Biochemist: The target is a toxin from Enterobacterales: MYKLSGKAVEDFRGIYDYTLGKFGEEQADRYTDSLGIFLDTLSQMPEIGQDYDAIPEVKKIAFRFHTVYYVIRVDDILIARILHQLMEPRRHW

The starting nanobody, numbered sequentially along its chain, is: QVQLQESGGGLVQPGGSLRLSCAASGLTSRIFAMGWFRQAPGKEREFVAMIRWRTGSTDYADSVKGRFTISRDNGKNTVYLQMDSLKPEDTAVYYCAAGLPTRRLSLGTGSYISWGQGTQVTVSS

All structures and binding outcomes here are computed predictions, with no assay behind them.

What happens with nanobody mutations R30Y, I31E and L100I?

Structural biologist: The predicted effect is negative. In the starting design, R30 in CDR1 rests against target V9, L100 in CDR3 meets target F12, and I31 has no stable partner. The variant cannot be placed reliably, so the cause is unclear.

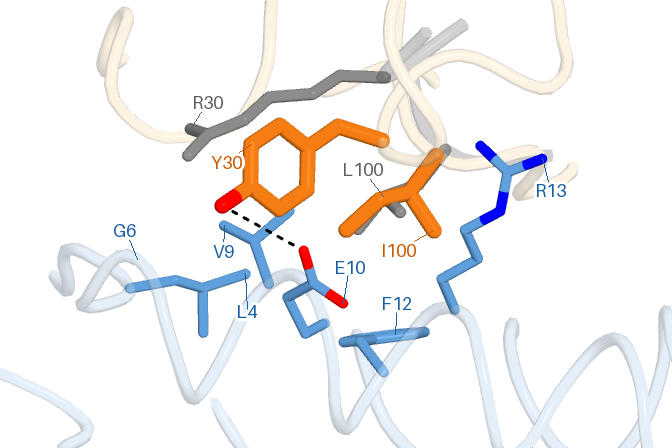
R30Y and L100I near target V9 and F12, with old side chains gray, new ones orange and target residues blue. Here and below, any dashes link polar atoms that lie close in one sampled model; the text counts only contacts that most of the models share.

Biochemist: What about F32L with L107R?

Structural biologist: That pair is expected to hurt. F32 in CDR1 lies against target R13 and Y16, while L107 in CDR3 makes no lasting contact. No dependable binding mode emerges afterward.

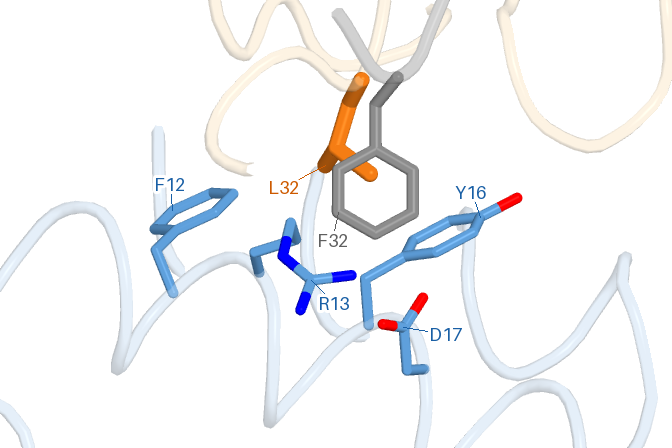
F32L beside target F12, R13 and Y16.

Biochemist: And L107R alone?

Structural biologist: It is predicted to bind more weakly, with an uncertain pose. The contacts don't explain why, but F32L cannot simply be blamed for the previous trial.

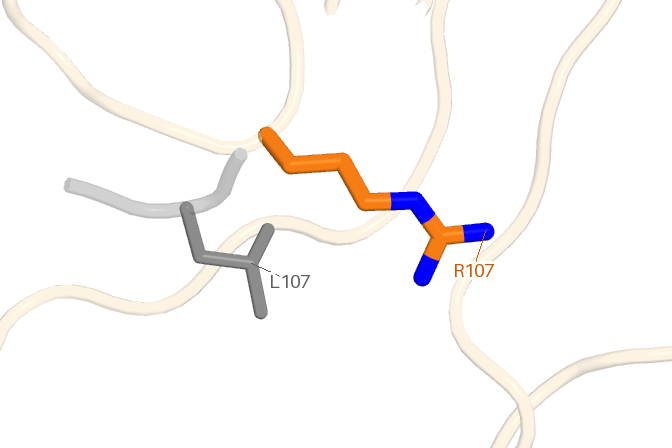
L107R, with no target residue near enough to draw.

Biochemist: Suppose L107R comes with P101V?

Structural biologist: The predicted effect is negative. P101 in CDR3 leans on target Y16, and the variant's placement is unresolved. Valine might loosen the loop, though L107R alone could account for this.

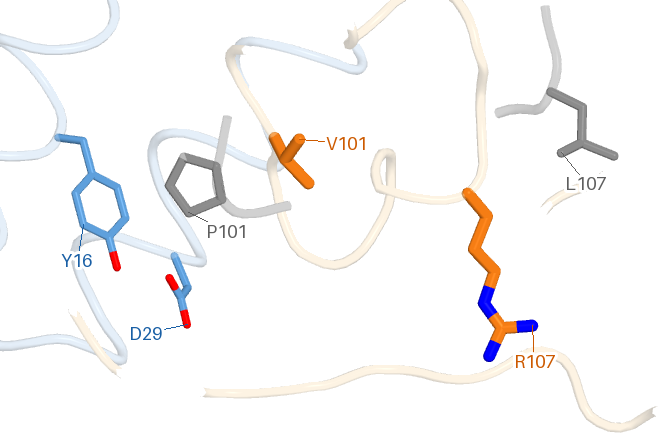
P101V and L107R with target Y16 and D29.

Biochemist: How do T102E and S111G fare in CDR3?

Structural biologist: They are expected to hurt. T102 hydrogen-bonds to target D33, and S111 grazes target Y2. The new pose is uncertain, but glutamate could plausibly repel that aspartate.

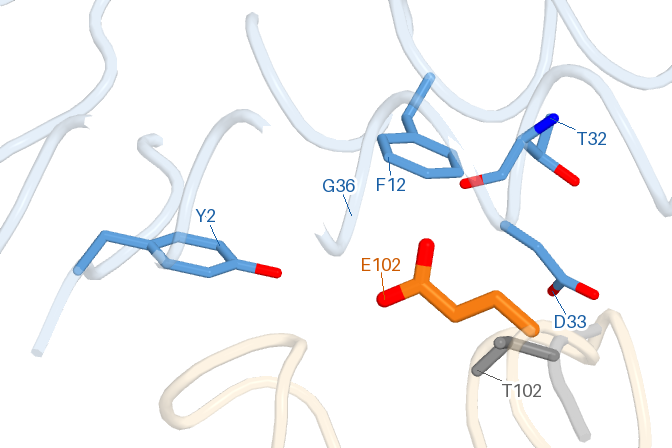
T102E near target T32 and D33.

Biochemist: What about R54Q, T55S and Y112R?

Structural biologist: This variant is predicted to bind more weakly. In CDR2, R54 forms a salt bridge with target D17 and T55 hydrogen-bonds to target E25, while Y112 in CDR3 covers target L4 and V9. Lost charge pairing or hydrophobic contact could matter, but the new geometry is unreliable.

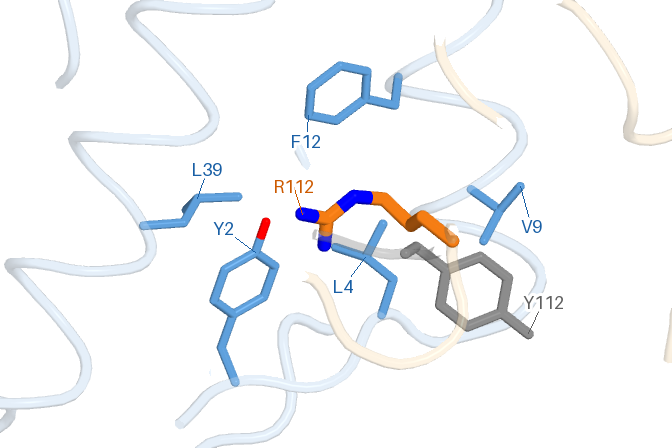
Y112R overlaid on the earlier pose, near target Y2, L4 and V9.

Biochemist: And R52Y, S57N and S106N?

Structural biologist: The predicted effect is negative, so the start remains the current lead. In CDR2, R52 pairs with target E25 and D29, and S57 hydrogen-bonds to that same E25. Binder S106 has no regular partner. The variant finds no convincing pose, perhaps because tyrosine cannot replace those salt bridges.

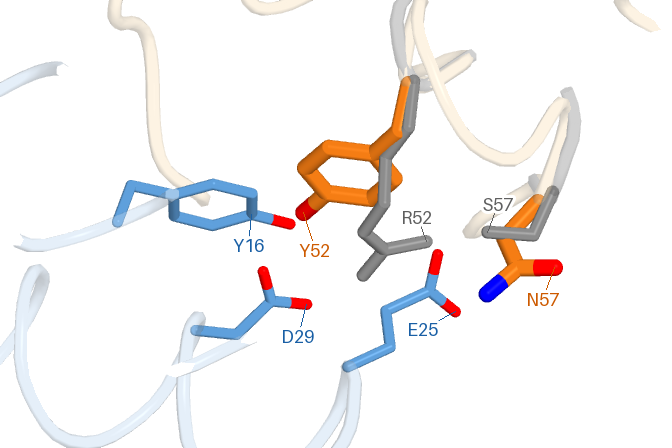
R52Y and S57N overlaid on the earlier pose, near target Y16, E25 and D29.

Biochemist: What do R104A, T109V and Y112N do to CDR3?

Structural biologist: They are expected to help, and all three enter the current lead. R104 lies against target D33 and I37, whereas alanine only brushes D33. V109 loses threonine's slight touch on target Y2. Position 112 leaves target L4 and V9 to rest on Y2 and hydrogen-bond to its backbone.

Elsewhere, binder L100 gains target L4 and binder P101 gains target F12 and T32, though T102 loses its bond to target D33. The loop may settle better onto the hydrophobic patch, but no mutation can be credited individually.

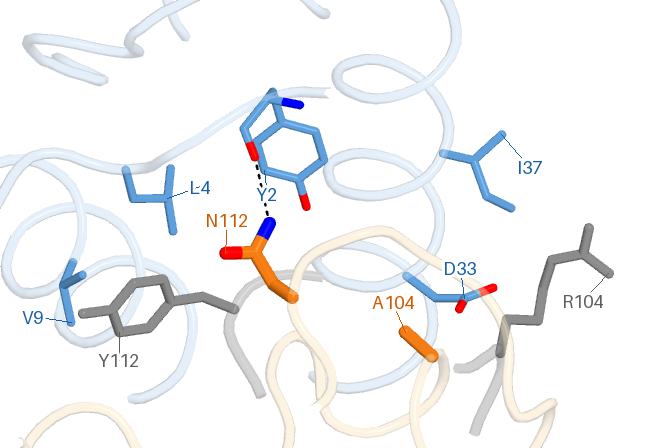
Y112N and R104A with target Y2, L4, V9, D33 and I37.

Biochemist: What does F32L alone do on that background?

Structural biologist: It is predicted to bind more weakly. F32 now sits against target F12 and R13, and leucine leaves the pose in doubt. A broad aromatic face probably fits there better.

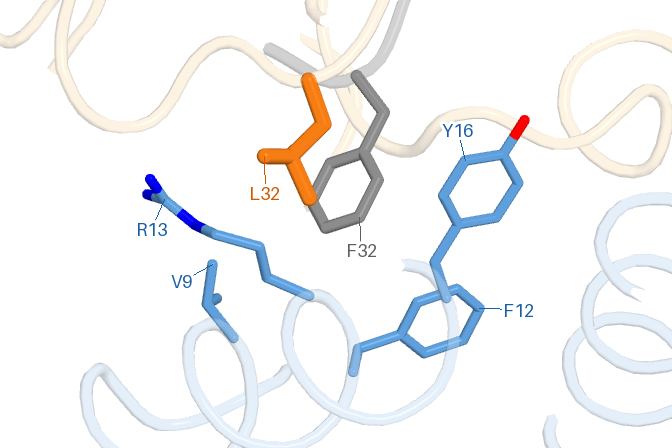
F32L near target F12, R13 and Y16.

Biochemist: How about R30L and T102Y?

Structural biologist: The predicted effect is positive, and both are kept. Binder R30 contacts target V9 and hydrogen-bonds to the target's L4 backbone, while leucine merely skims V9. Position 102 goes from grazing target Y16 and D29 to resting on D29.

Binder S111 settles against target Y2, although N112 loses its bond to that residue's backbone. Binder R103 meets target R30 despite their like charges. These mixed changes offer no single explanation.

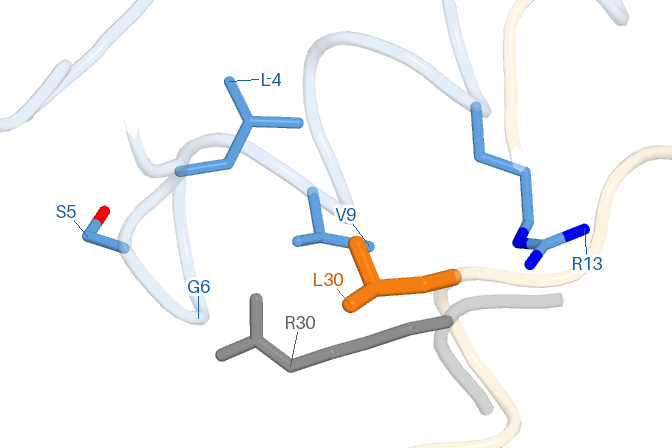
R30L near target L4, V9 and R13.

Biochemist: What follows from R52F, T55A and Y102D?

Structural biologist: They are expected to hurt badly. The new side chains cannot keep R52's salt bridges or T55's hydrogen bond to target E25, and position 102 turns acidic beside target D29. Charge mismatch seems likely, though there is no trustworthy pose.

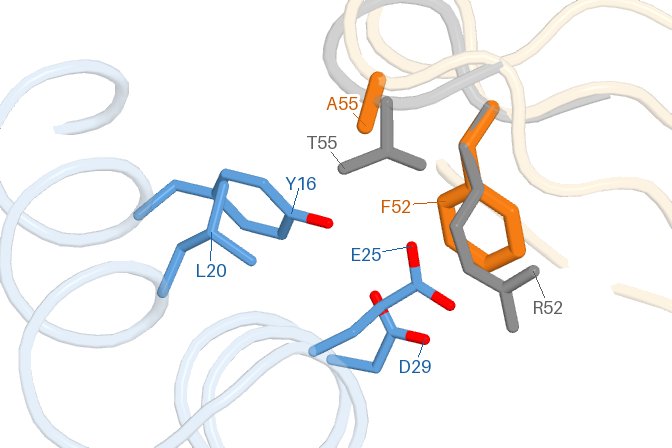
R52F and T55A overlaid on the earlier pose, near target L20, E25 and D29.

Biochemist: And R52Q with R54T?

Structural biologist: The predicted effect is negative. Both new residues contact target Y16, glutamine with a hydrogen bond, but the salt bridges to target D17, E25 and D29 disappear. New backbone bonds from binder Y102 and R103 to target D33 apparently cannot compensate.

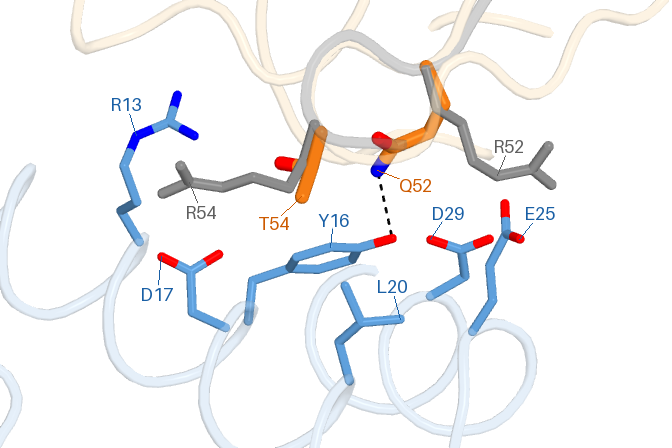
R52Q and R54T among target Y16, D17, E25 and D29.

Biochemist: What does L107R do in the current lead?

Structural biologist: It is predicted to bind far more tightly and is carried forward. Where leucine has no stable partner, arginine forms a salt bridge with target D33. Binder P101 and A104 give up contacts with that aspartate, and Y102 eases off target D29.

The same mutation is unfavorable in the starting design, so context matters. Perhaps removing binder R104 leaves room for another arginine at target D33, though no trial isolates that.

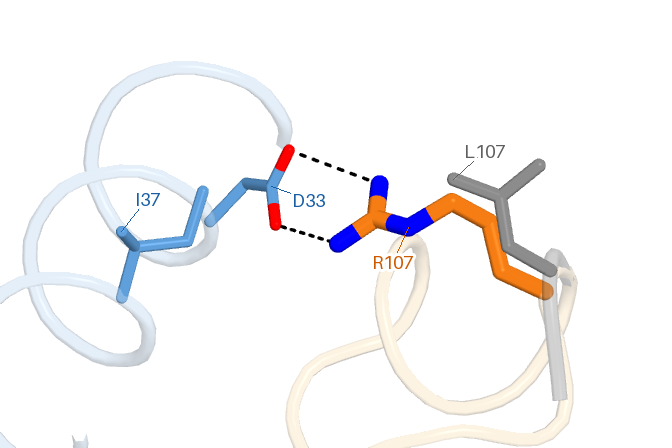
L107R beside target D33 and I37.

Biochemist: How do S29T and S57A fare?

Structural biologist: The predicted effect is strongly negative. S29 in CDR1 bonds through its backbone to target R13, and S57 bonds to target E25. The variant's position is uncertain, but alanine lacks the hydroxyl, and threonine's branch might disturb CDR1.

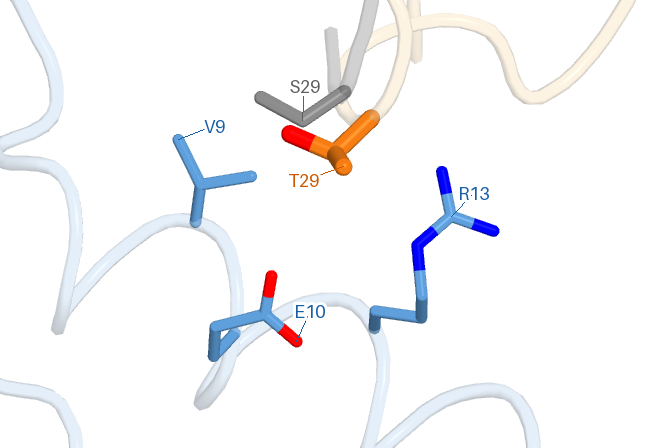
S29T near target V9, E10 and R13.

Biochemist: What about S57H and R107N?

Structural biologist: They are expected to hurt greatly. Asparagine cannot keep the salt bridge to target D33, and histidine may be too bulky for serine's place at target E25. Without a reliable pose, either could be responsible.

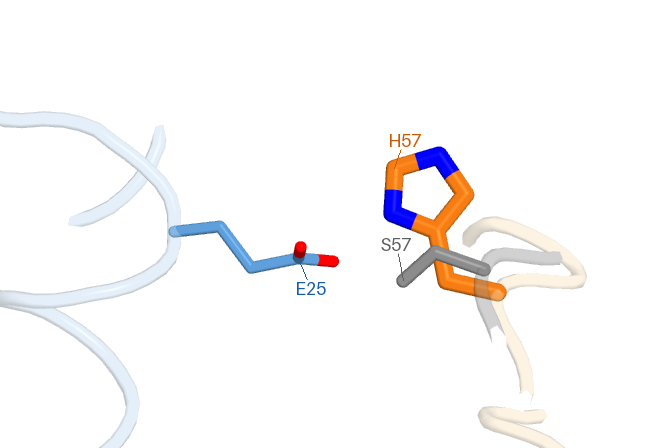
S57H beside target E25.

Biochemist: And F32L with L100A?

Structural biologist: This variant is predicted to bind much more weakly. Position 32 keeps target F12 but trades R13 for Y16. Alanine loses L100's hold on target L4 and F12, and binder P101 also leaves F12. Binder L30 moves onto that patch, apparently without making up for the lost bulk.

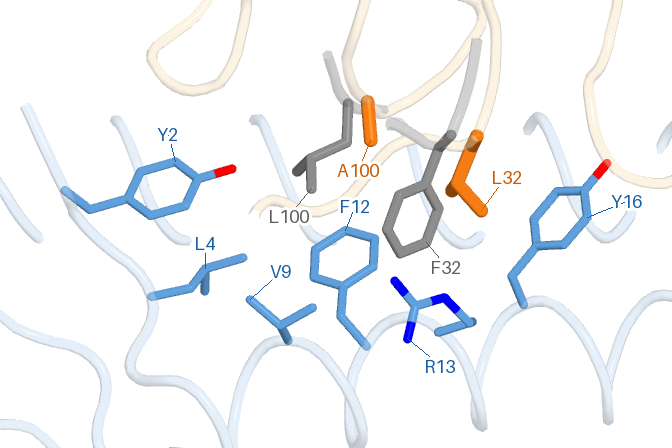
F32L and L100A among target L4, F12, R13 and Y16.

Biochemist: What happens with Y102I and I113D?

Structural biologist: The predicted effect is negative and large. Y102 only brushes target D29, and I113 and both replacements lack steady contacts. The harm may be indirect, through a shift in CDR3: binder L100, P101 and R103 lose target L4, F12 and D29, respectively.

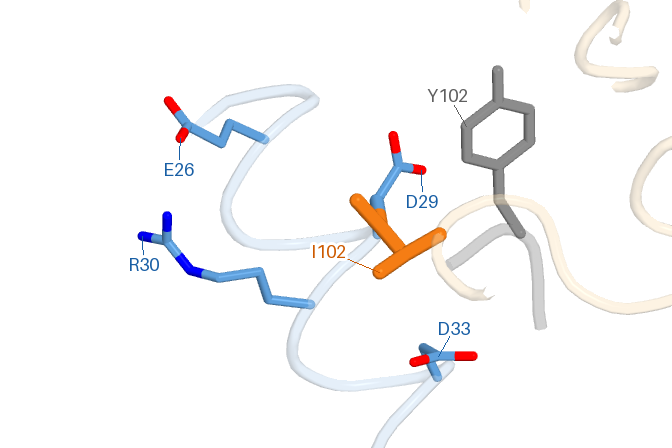
Y102I near target D29, R30 and D33, with the old binder overlaid on the new pose.

Biochemist: How about R52Y, P101A and G110L?

Structural biologist: They are expected to hurt severely. Tyrosine removes the charge facing target E25 and D29, alanine offers target F12 and T32 less surface, and leucine adds bulk where glycine grazes target D40. No clear pose emerges to separate these possibilities.

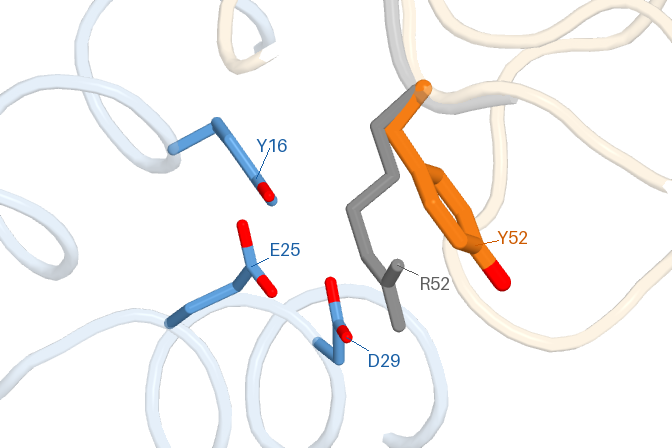
R52Y overlaid on the earlier pose, near target Y16, E25 and D29.

Biochemist: And S29D with P101F?

Structural biologist: That pair is predicted to bind far more weakly. Position 29 loses its backbone bond to target R13, only skimming it and V9. F101 keeps target F12 and T32 and adds G36, but binder S111 loses its packing and hydrogen bond with target Y2. The larger ring may displace the loop.

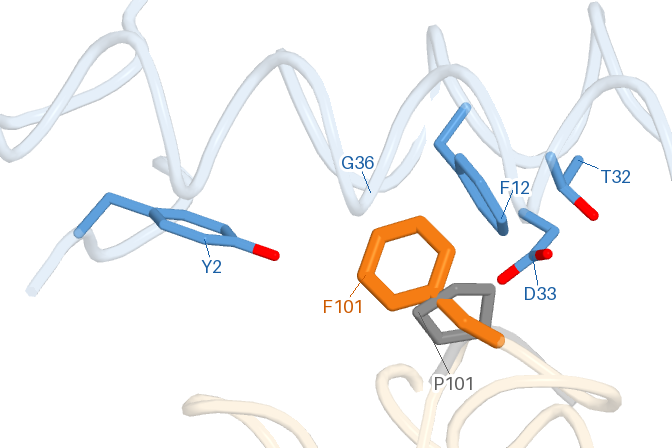
P101F among target Y2, F12, T32 and G36.

Biochemist: Which design comes out best overall?

Structural biologist: The one carrying R30L, T102Y, R104A, L107R, T109V and Y112N. It is predicted to bind far more tightly than the start, with a confidently modelled interface: QVQLQESGGGLVQPGGSLRLSCAASGLTSLIFAMGWFRQAPGKEREFVAMIRWRTGSTDYADSVKGRFTISRDNGKNTVYLQMDSLKPEDTAVYYCAAGLPYRALSRGVGSNISWGQGTQVTVSS

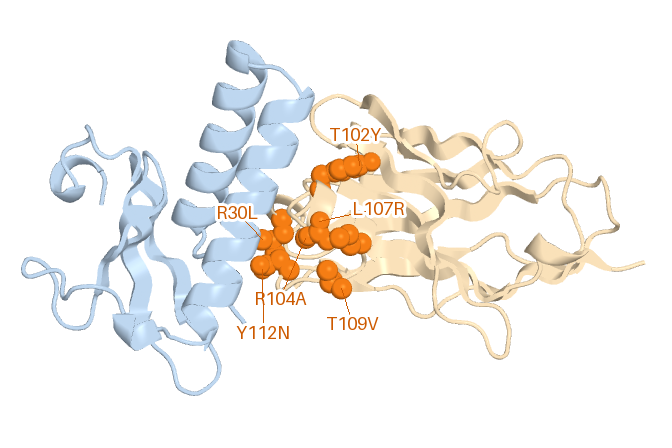
The final complex, with the target pale blue, the binder pale orange and side chains that differ from the start as orange spheres.

Biochemist: So what does this target want from a binder?

Structural biologist: The predictions favor arginines facing its acidic helical surface: binder R52 at target E25 and D29, R54 at target D17, R103 at target E26, and R107 at target D33. Only R107's benefit is isolated, and only in the remodelled design. Small hydroxyl side chains at binder 55 and 57 add bonds to target E25.

They also favor hydrophobic cover around target F12, from an aromatic ring at binder 32, leucine at 100 and proline at 101. At the edges, binder S29 holds target R13 through its backbone, while small polar S111 and N112 bond to target Y2.

They disfavor combinations that neutralize the salt-bridging arginines, alter those hydroxyl residues, shrink L100, replace P101 or add acidic residues to CDR1 or CDR3.